The target is a CopY family transcriptional repressor from Bacteroidota.

Target sequence: MERLTRAEEPVMHIIWSKQKVFVKDIIELMPEPKPPYNTISSLVRILESKGLVGHEAYGKTHMYYPKVSKNEYRRSIFSGMMSDYFDGSYESLMSFIVSSKDLSAEEAKKLKDIINKKDHE

Starting minibinder sequence: SFSRERLRAVARTLKKIARARLRFIRENADRLSPDQIFERKQFIRFPNQLVGVVRHLLRSSEADNVTEASVERSLDAYFDSGENDDDAALQ

Structure prediction before any mutation:
Amino acid sequence: MERLTRAEEPVMHIIWSKQKVFVKDIIELMPEPKPPYNTISSLVRILESKGLVGHEAYGKTHMYYPKVSKNEYRRSIFSGMMSDYFDGSYESLMSFIVSSKDLSAEEAKKLKDIINKKDHE
Amino acid sequence: SFSRERLRAVARTLKKIARARLRFIRENADRLSPDQIFERKQFIRFPNQLVGVVRHLLRSSEADNVTEASVERSLDAYFDSGENDDDAALQ
């Protein structure tokens, strides 16, 4: 499942919060200045293509609803990272944490020392 | 296998990583674009989620015998709990 972009997140959070919405409802809940209708309509269509949102015909418009709950989404993104980068292995996860490029060499050494010392007891 | 002591050390280190990344955003907010801030926040969310999972594992009877299946059960428990672990903390 694809991650939400910065433009998509506020829209999807409104859909999760309200459960049943029209594009007009989403616009009304967005912060000022209100985005154009076509901007929000396009974002909702993208969320449909990602499998996160469904619609139901309601006269000339569509009512939108979440197909995936917020927690199911969060779980799926987390599991994808575990599968793609760690093969679902806790040991591979530890190796990733130690080798993270966002750690300083000193922080990486401290973490490695803590983990390895505990493993030998 | 992992011990409770090792799990606690992992959780402490993950929190330190998340805190350091949040500090970077705060100290550099005037130099970062909204897209750069959004991307960096994703790298805070993942370690915070891992802390949540480890904490659920530590509260369970399975912490003394960690397996792939016990980690998966703790993932399910964490996400089913409805704990909101990332958006409020990143404000």

Nothing here was measured; all structures and outcomes are computed predictions.

The first mutant was Leu75→Asn in the binder's third helix, where leucine lay against target Arg75 and Phe78. What it did, basically, was cut predicted binding sharply. The binder could no longer be placed reliably, probably because a polar amide was a poor partner for an aromatic ring. Leucine stayed.

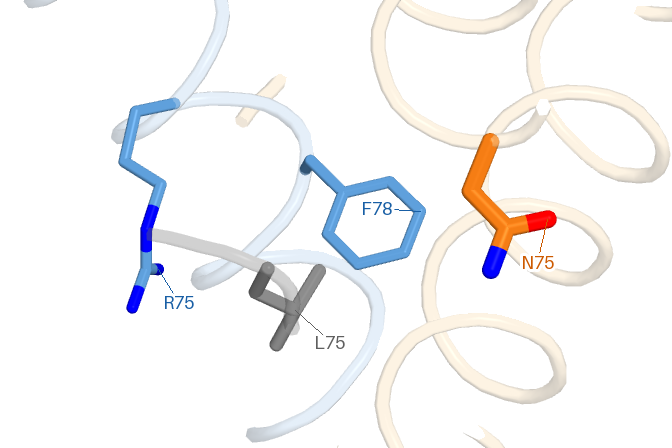
Leu75→Asn overlaid on the earlier pose, with the old side chain gray, the new one orange, and target Arg75 and Phe78 blue. Here and below, any dashes link polar atoms that lie close in one sampled model; a bond that most other predictions lack is treated as absent in the text.

Next came Ala9→Ile in helix 1 and Asp80→Ala in helix 3. Ala9 grazed target Ile114, while Asp80 had no consistent partner. With both in the binder, predicted affinity rose, and both were kept. The pose shifted, and Ile9 met target Leu103 while Ala80 stayed unengaged. The larger hydrophobic side chain plausibly helped, though neither substitution was tested alone.

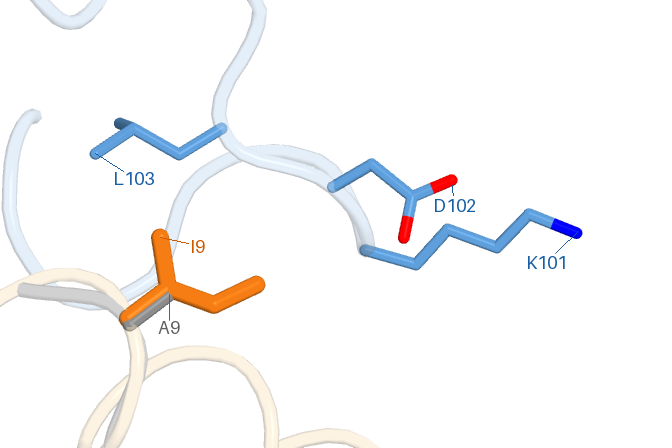
Ala9→Ile near target Lys101, Asp102 and Leu103, with the old binder overlaid on the new pose.

Val71→Ile enlarged a helix 3 residue that touched target Met94. In the prediction, this mutant looked neither better nor worse than the best design so far and was set aside. Isoleucine rested on target Tyr90 instead, apparently trading one hydrophobic contact for another.

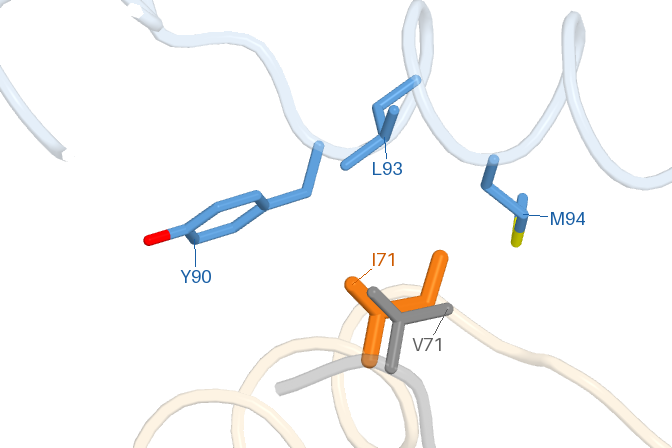
Val71→Ile with target Tyr90, Leu93 and Met94.

Arg6→Ala removed a helix 1 side chain that hydrogen-bonded to the backbone of target Ser100 and Asp102 and formed a salt bridge with Glu107. The mutant was predicted to bind better and was carried forward. In a shifted pose, Ala6 sat against target Ile114, and binder Phe2 and Val10 reached target Met94. A small residue probably let the helix settle onto this hydrophobic surface.

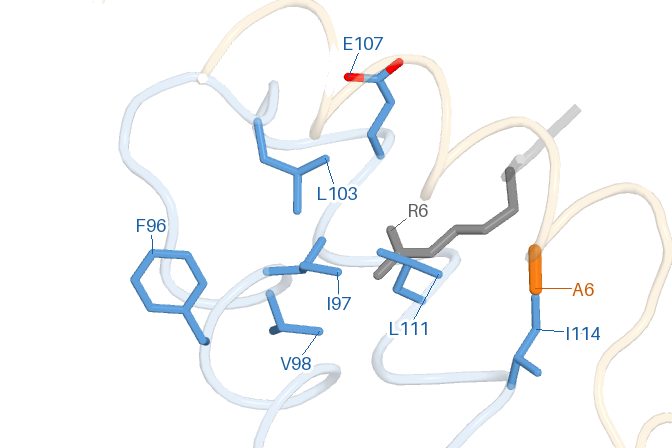
Arg6→Ala with target residues including Leu103, Glu107, Leu111 and Ile114.

As for Leu75→Asp, which replaced the leucine lying on target Arg75 and Phe78, it greatly weakened predicted affinity and was dropped. Again no reliable pose emerged. Any attraction to the arginine apparently could not repay the cost of burying a charge beside the phenylalanine.

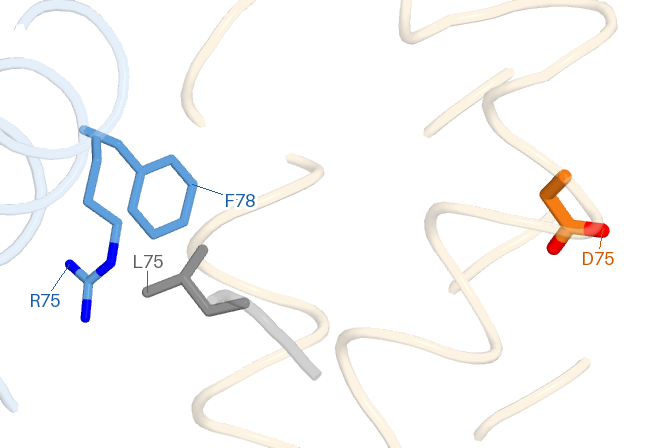
Leu75→Asp overlaid on the earlier pose, with target Arg75 and Phe78.

Gln49→Met in helix 2 came with Phe79→Tyr in helix 3. Both old residues touched target Phe78, and Phe79 also lay along target Arg74 and Arg75, with a backbone hydrogen bond to Asn71. The predicted call was much weaker binding, so neither was kept. Met49 still reached target Phe78, but Tyr79 retained only Arg74. The added hydroxyl may have dislodged the ring, although methionine could share the blame.

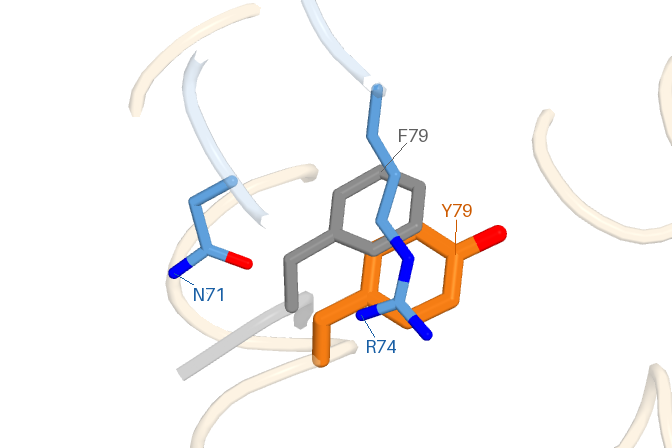
Phe79→Tyr near target Asn71 and Arg74, with the old binder overlaid on the new pose.

Phe2→Lys in helix 1 was paired with another try of Val71→Ile; the old residues touched target Met94 and Tyr90, respectively. What the pair did was boost predicted binding, giving a new best design so far. Ile71 stayed on Tyr90, and Lys2 leaned on target Ile114, presumably through its aliphatic stem, despite the like charge of target Lys117 nearby. Isoleucine alone had been neutral, which hints at a role for lysine, but that was in an earlier background.

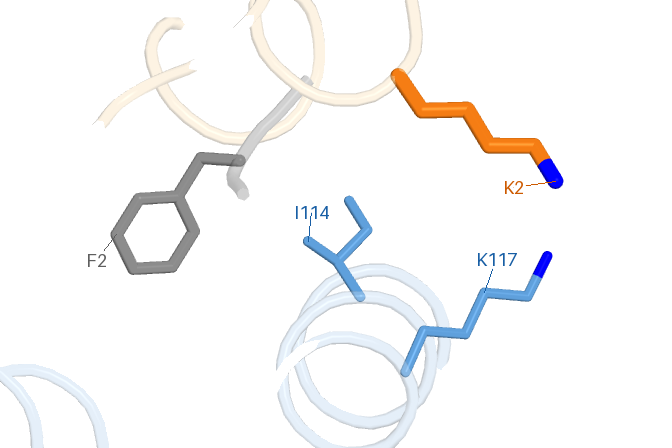
Phe2→Lys near target Ile114 and Lys117, with the old binder overlaid on the new pose.

Lys16→His and Leu50→Met changed a helix 1 contact with target Asp102 and a helix 2 contact with target Phe78 and Leu93. The mutant was predicted to bind about as well and was not adopted. Those contacts survived, and Met50 also reached target Tyr90, suggesting that a flexible hydrophobic chain could stand in for leucine.

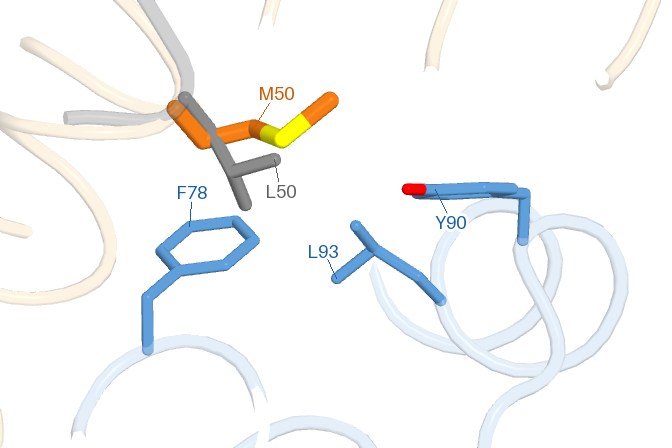
Leu50→Met with target Phe78, Tyr90 and Leu93.

Ala6→Tyr put a large ring where a methyl group had met target Ile114. It weakened predicted affinity, so alanine stayed. Tyrosine found no lasting contact, and binder Val10 lost target Leu111. Together with the arginine result, this suggested little room for bulk here.

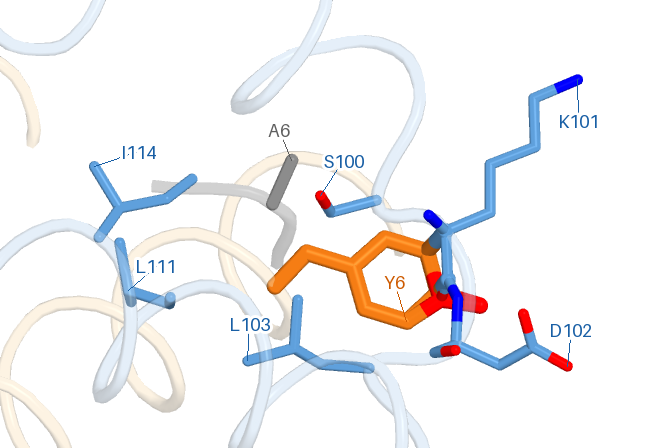
Ala6→Tyr with target residues including Leu103, Leu111 and Ile114.

Lys2→Tyr and Ile17→His both fell in helix 1, where Lys2 rested on target Ile114 and Ile17 only brushed target Phe96, Ser100 and Asp102. The prediction came back as reduced binding, and the pair was discarded. Tyr2 kept Ile114 and hydrogen-bonded to target Lys117, while His17 hydrogen-bonded to Asp102. These contacts did not explain the decline.

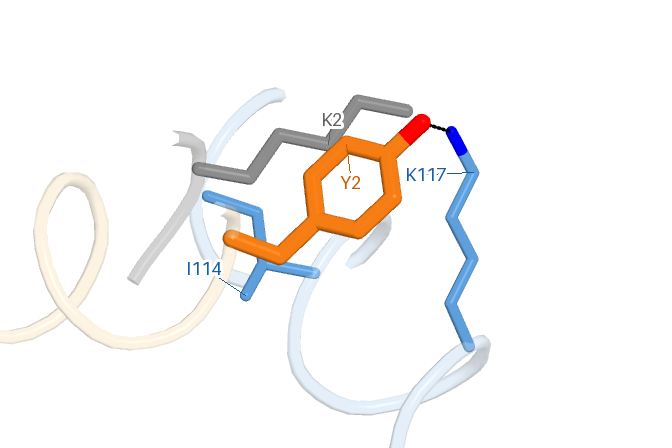
Lys2→Tyr with target Ile114 and Lys117.

Pro47→Leu replaced a helix 2 residue with no regular target contact, while Leu75→Val shortened the side chain on target Arg75 and Phe78. Their net effect was to boost predicted binding, and both were kept. Valine held both partners, Leu47 skimmed target Phe96, and binder Ile17 and Phe43 gained contacts with that ring. Removing proline may have steadied the helix while valine preserved the hydrophobic patch, but their contributions were not separated.

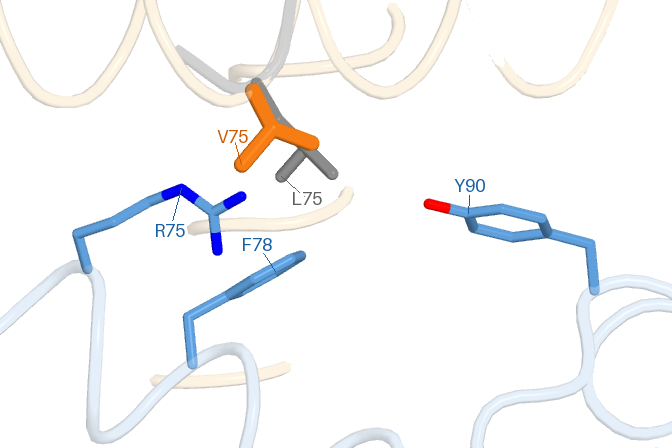
Leu75→Val with target Arg75, Phe78 and Tyr90.

Asp35→Glu and Glu39→Gln altered helix 2 acids that formed salt bridges with target Arg6 and Arg3, respectively. When they went into the binder, predicted affinity held, and the best design so far stood. Glu35 kept its bridge, while Gln39 lost contact, so the Arg3 pairing probably counted for little.

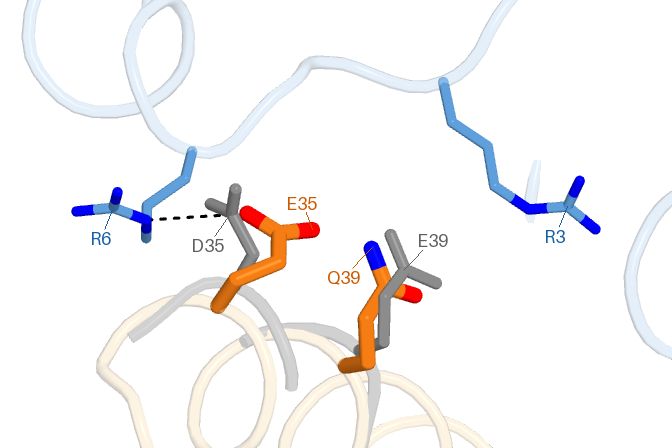
Asp35→Glu and Glu39→Gln with target Arg3 and Arg6.

Pro34→Asp in helix 2 and Ile71→Met in helix 3 replaced residues resting on target Arg6 and Tyr90. As modelled, the mutant looked level with the best design so far and was not retained. Both contacts persisted, and Asp34 added a salt bridge to Arg6, perhaps worth little because binder Asp35 already paired with it.

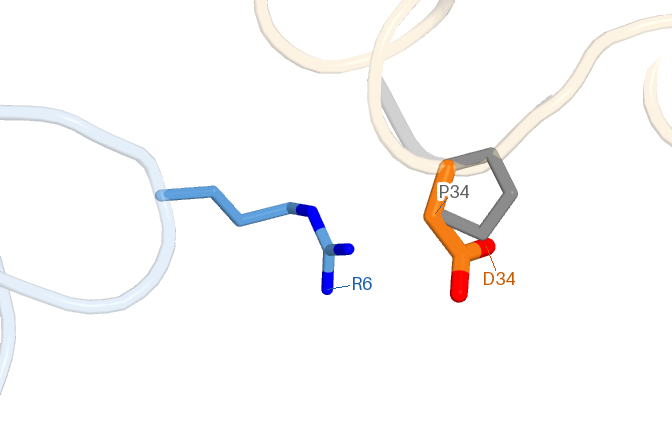
Pro34→Asp with target Arg6.

Phe43→Met was combined with Val75→Phe. In helix 2, Phe43 had touched target Met81, Tyr85 and Phe96, while Val75 sat on target Arg75 and Phe78. The mutant was predicted to bind worse and was dropped. Met43 kept only Tyr85, Phe75 kept only Phe78, and binder Glu72 lost its bonds to target Arg75 and Tyr90. Lost aromatic packing at 43, crowding at 75, or both could have been responsible.

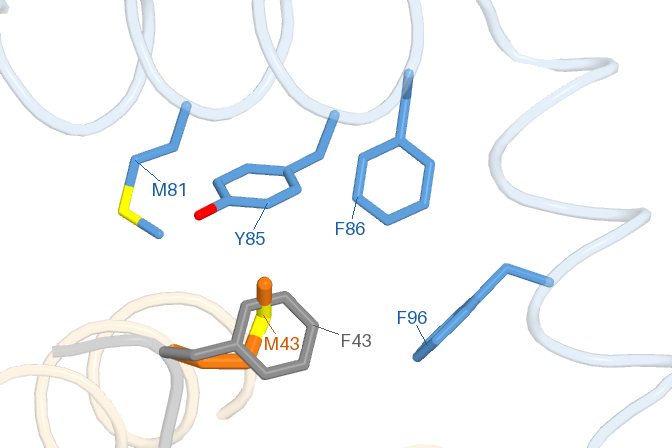
Phe43→Met with target Met81, Tyr85, Phe86 and Phe96.

Gln49→Ser shortened a residue touching target Phe78, and Asn84→Glu charged a loop position with no stable partner. Together they left predicted affinity as it was, and neither was kept. Ser49 still met Phe78, while Glu84 only grazed target Lys70 and Arg74. Binder Asp85 took over the Arg74 salt bridge from Asp86, which looked like an even exchange.

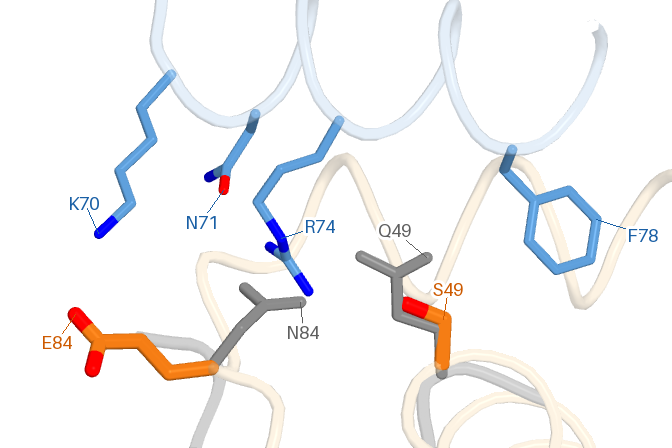
Gln49→Ser and Asn84→Glu with target Lys70, Asn71, Arg74 and Phe78.

Lys2→Ala came with Phe46→Asn. Lys2 had leaned on target Ile114, and Phe46, in helix 2, had nestled among target Phe78, Met81, Met82 and Phe86. The predicted call was a large loss of binding, so both were discarded. Ala2 made no lasting contact, and Asn46 reached only Met81. Pulling a ring out of that hydrophobic cluster was the likelier cause, though it was not isolated.

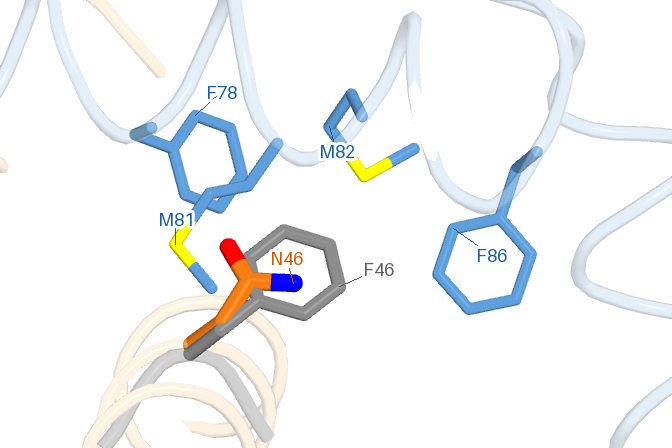
Phe46→Asn with target Phe78, Met81, Met82 and Phe86.

Ile9→Met and Pro34→Gln changed one residue lying against target Glu107, Lys110 and Leu111 and another against target Arg6. Basically, they left predicted binding where it was and were not carried forward. Both new side chains kept the same partners, suggesting some freedom of shape at these positions.

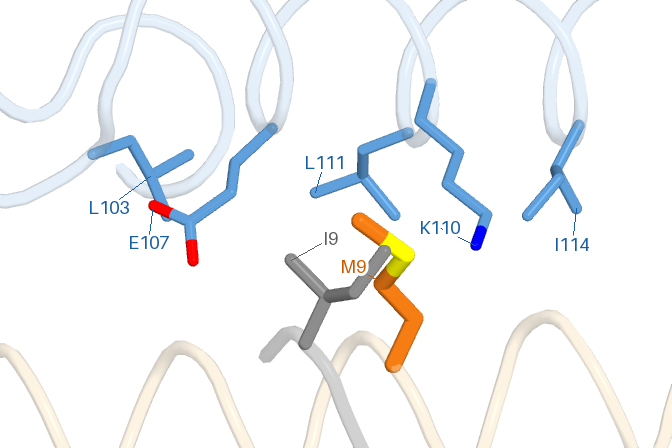
Ile9→Met with target Leu103, Glu107, Lys110, Leu111 and Ile114.

Phe79→Asp replaced the ring spanning target Arg74, Arg75 and Phe78, while Asp86→Gln neutralized a loop residue salt-bridged to Arg74. With these in the binder, predicted affinity fell steeply, and the pair was dropped. Asp79 kept just the backbone hydrogen bond to target Asn71, and Gln86 hardly reached Arg74. Losing the ring's packing probably hurt, possibly compounded by the missing salt bridge.

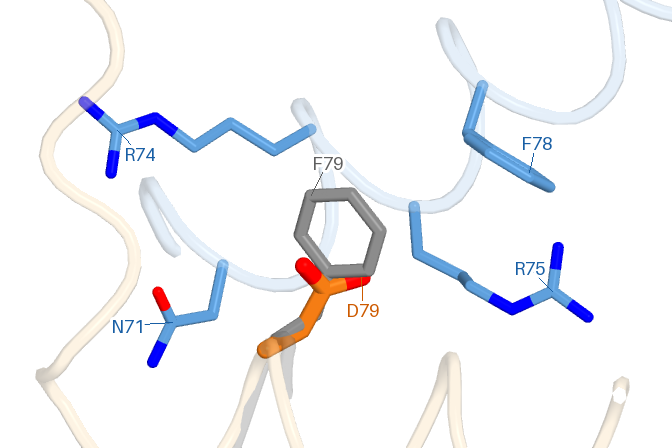
Phe79→Asp with target Asn71, Arg74, Arg75 and Phe78.

Phe38→Tyr added a hydroxyl to the helix 2 ring lying on target Thr5, Arg6 and Glu9. In the prediction, it looked like neither a stronger nor a weaker binder, so phenylalanine stayed. Tyrosine kept those contacts and hydrogen-bonded to the backbone of target Leu4, perhaps merely replacing a bond to water.

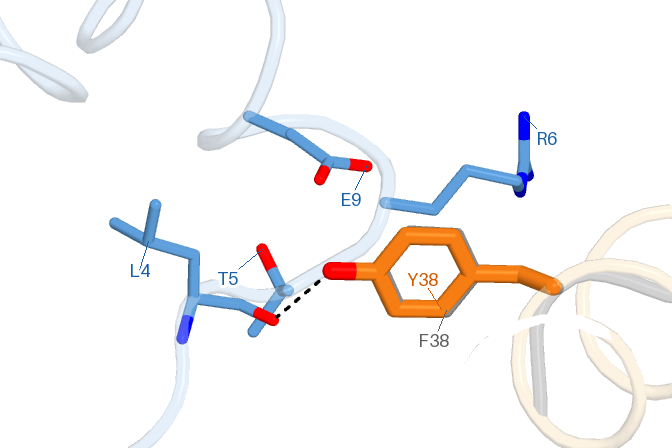
Phe38→Tyr with target Leu4, Thr5, Arg6 and Glu9.

The best design overall carried Phe2→Lys, Arg6→Ala, Ala9→Ile, Pro47→Leu, Val71→Ile, Leu75→Val and Asp80→Ala, and was predicted to bind far better than the starting minibinder.

Final sequence: SKSREALRIVARTLKKIARARLRFIRENADRLSPDQIFERKQFIRFLNQLVGVVRHLLRSSEADNVTEASIERSVDAYFASGENDDDAALQ

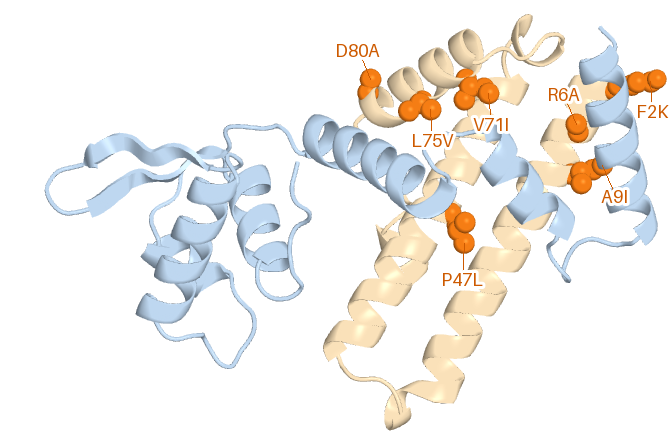
The final complex, with the target pale blue, the binder pale orange, and side chains that differ from the start as orange spheres.

Above all, the predictions favored hydrophobic cover around target Phe78. Binder position 75 did best with a modest aliphatic residue, valine or leucine. Phenylalanine was favored at 46 and 79, and at 43 beside target Met81, Tyr85 and Phe96, although the evidence for these rings came from paired substitutions. Along helix 1, the preferred combination was a small alanine at 6 and lysine at 2 against target Ile114, with isoleucine or methionine at 9. Leucine in place of proline at 47 was also part of a predicted gain.

Binder positions 50 and 71 accepted similar hydrophobic residues, 38 took either phenylalanine or tyrosine, and 34 was permissive. Acidic binder residues paired with target Arg6, Arg74 and Arg75, but an extra salt bridge or hydrogen bond near Arg6 brought no predicted benefit. The predictions argued against asparagine or aspartate at binder position 75, bulk at 6, and disturbing the phenylalanines at 43, 46 and 79.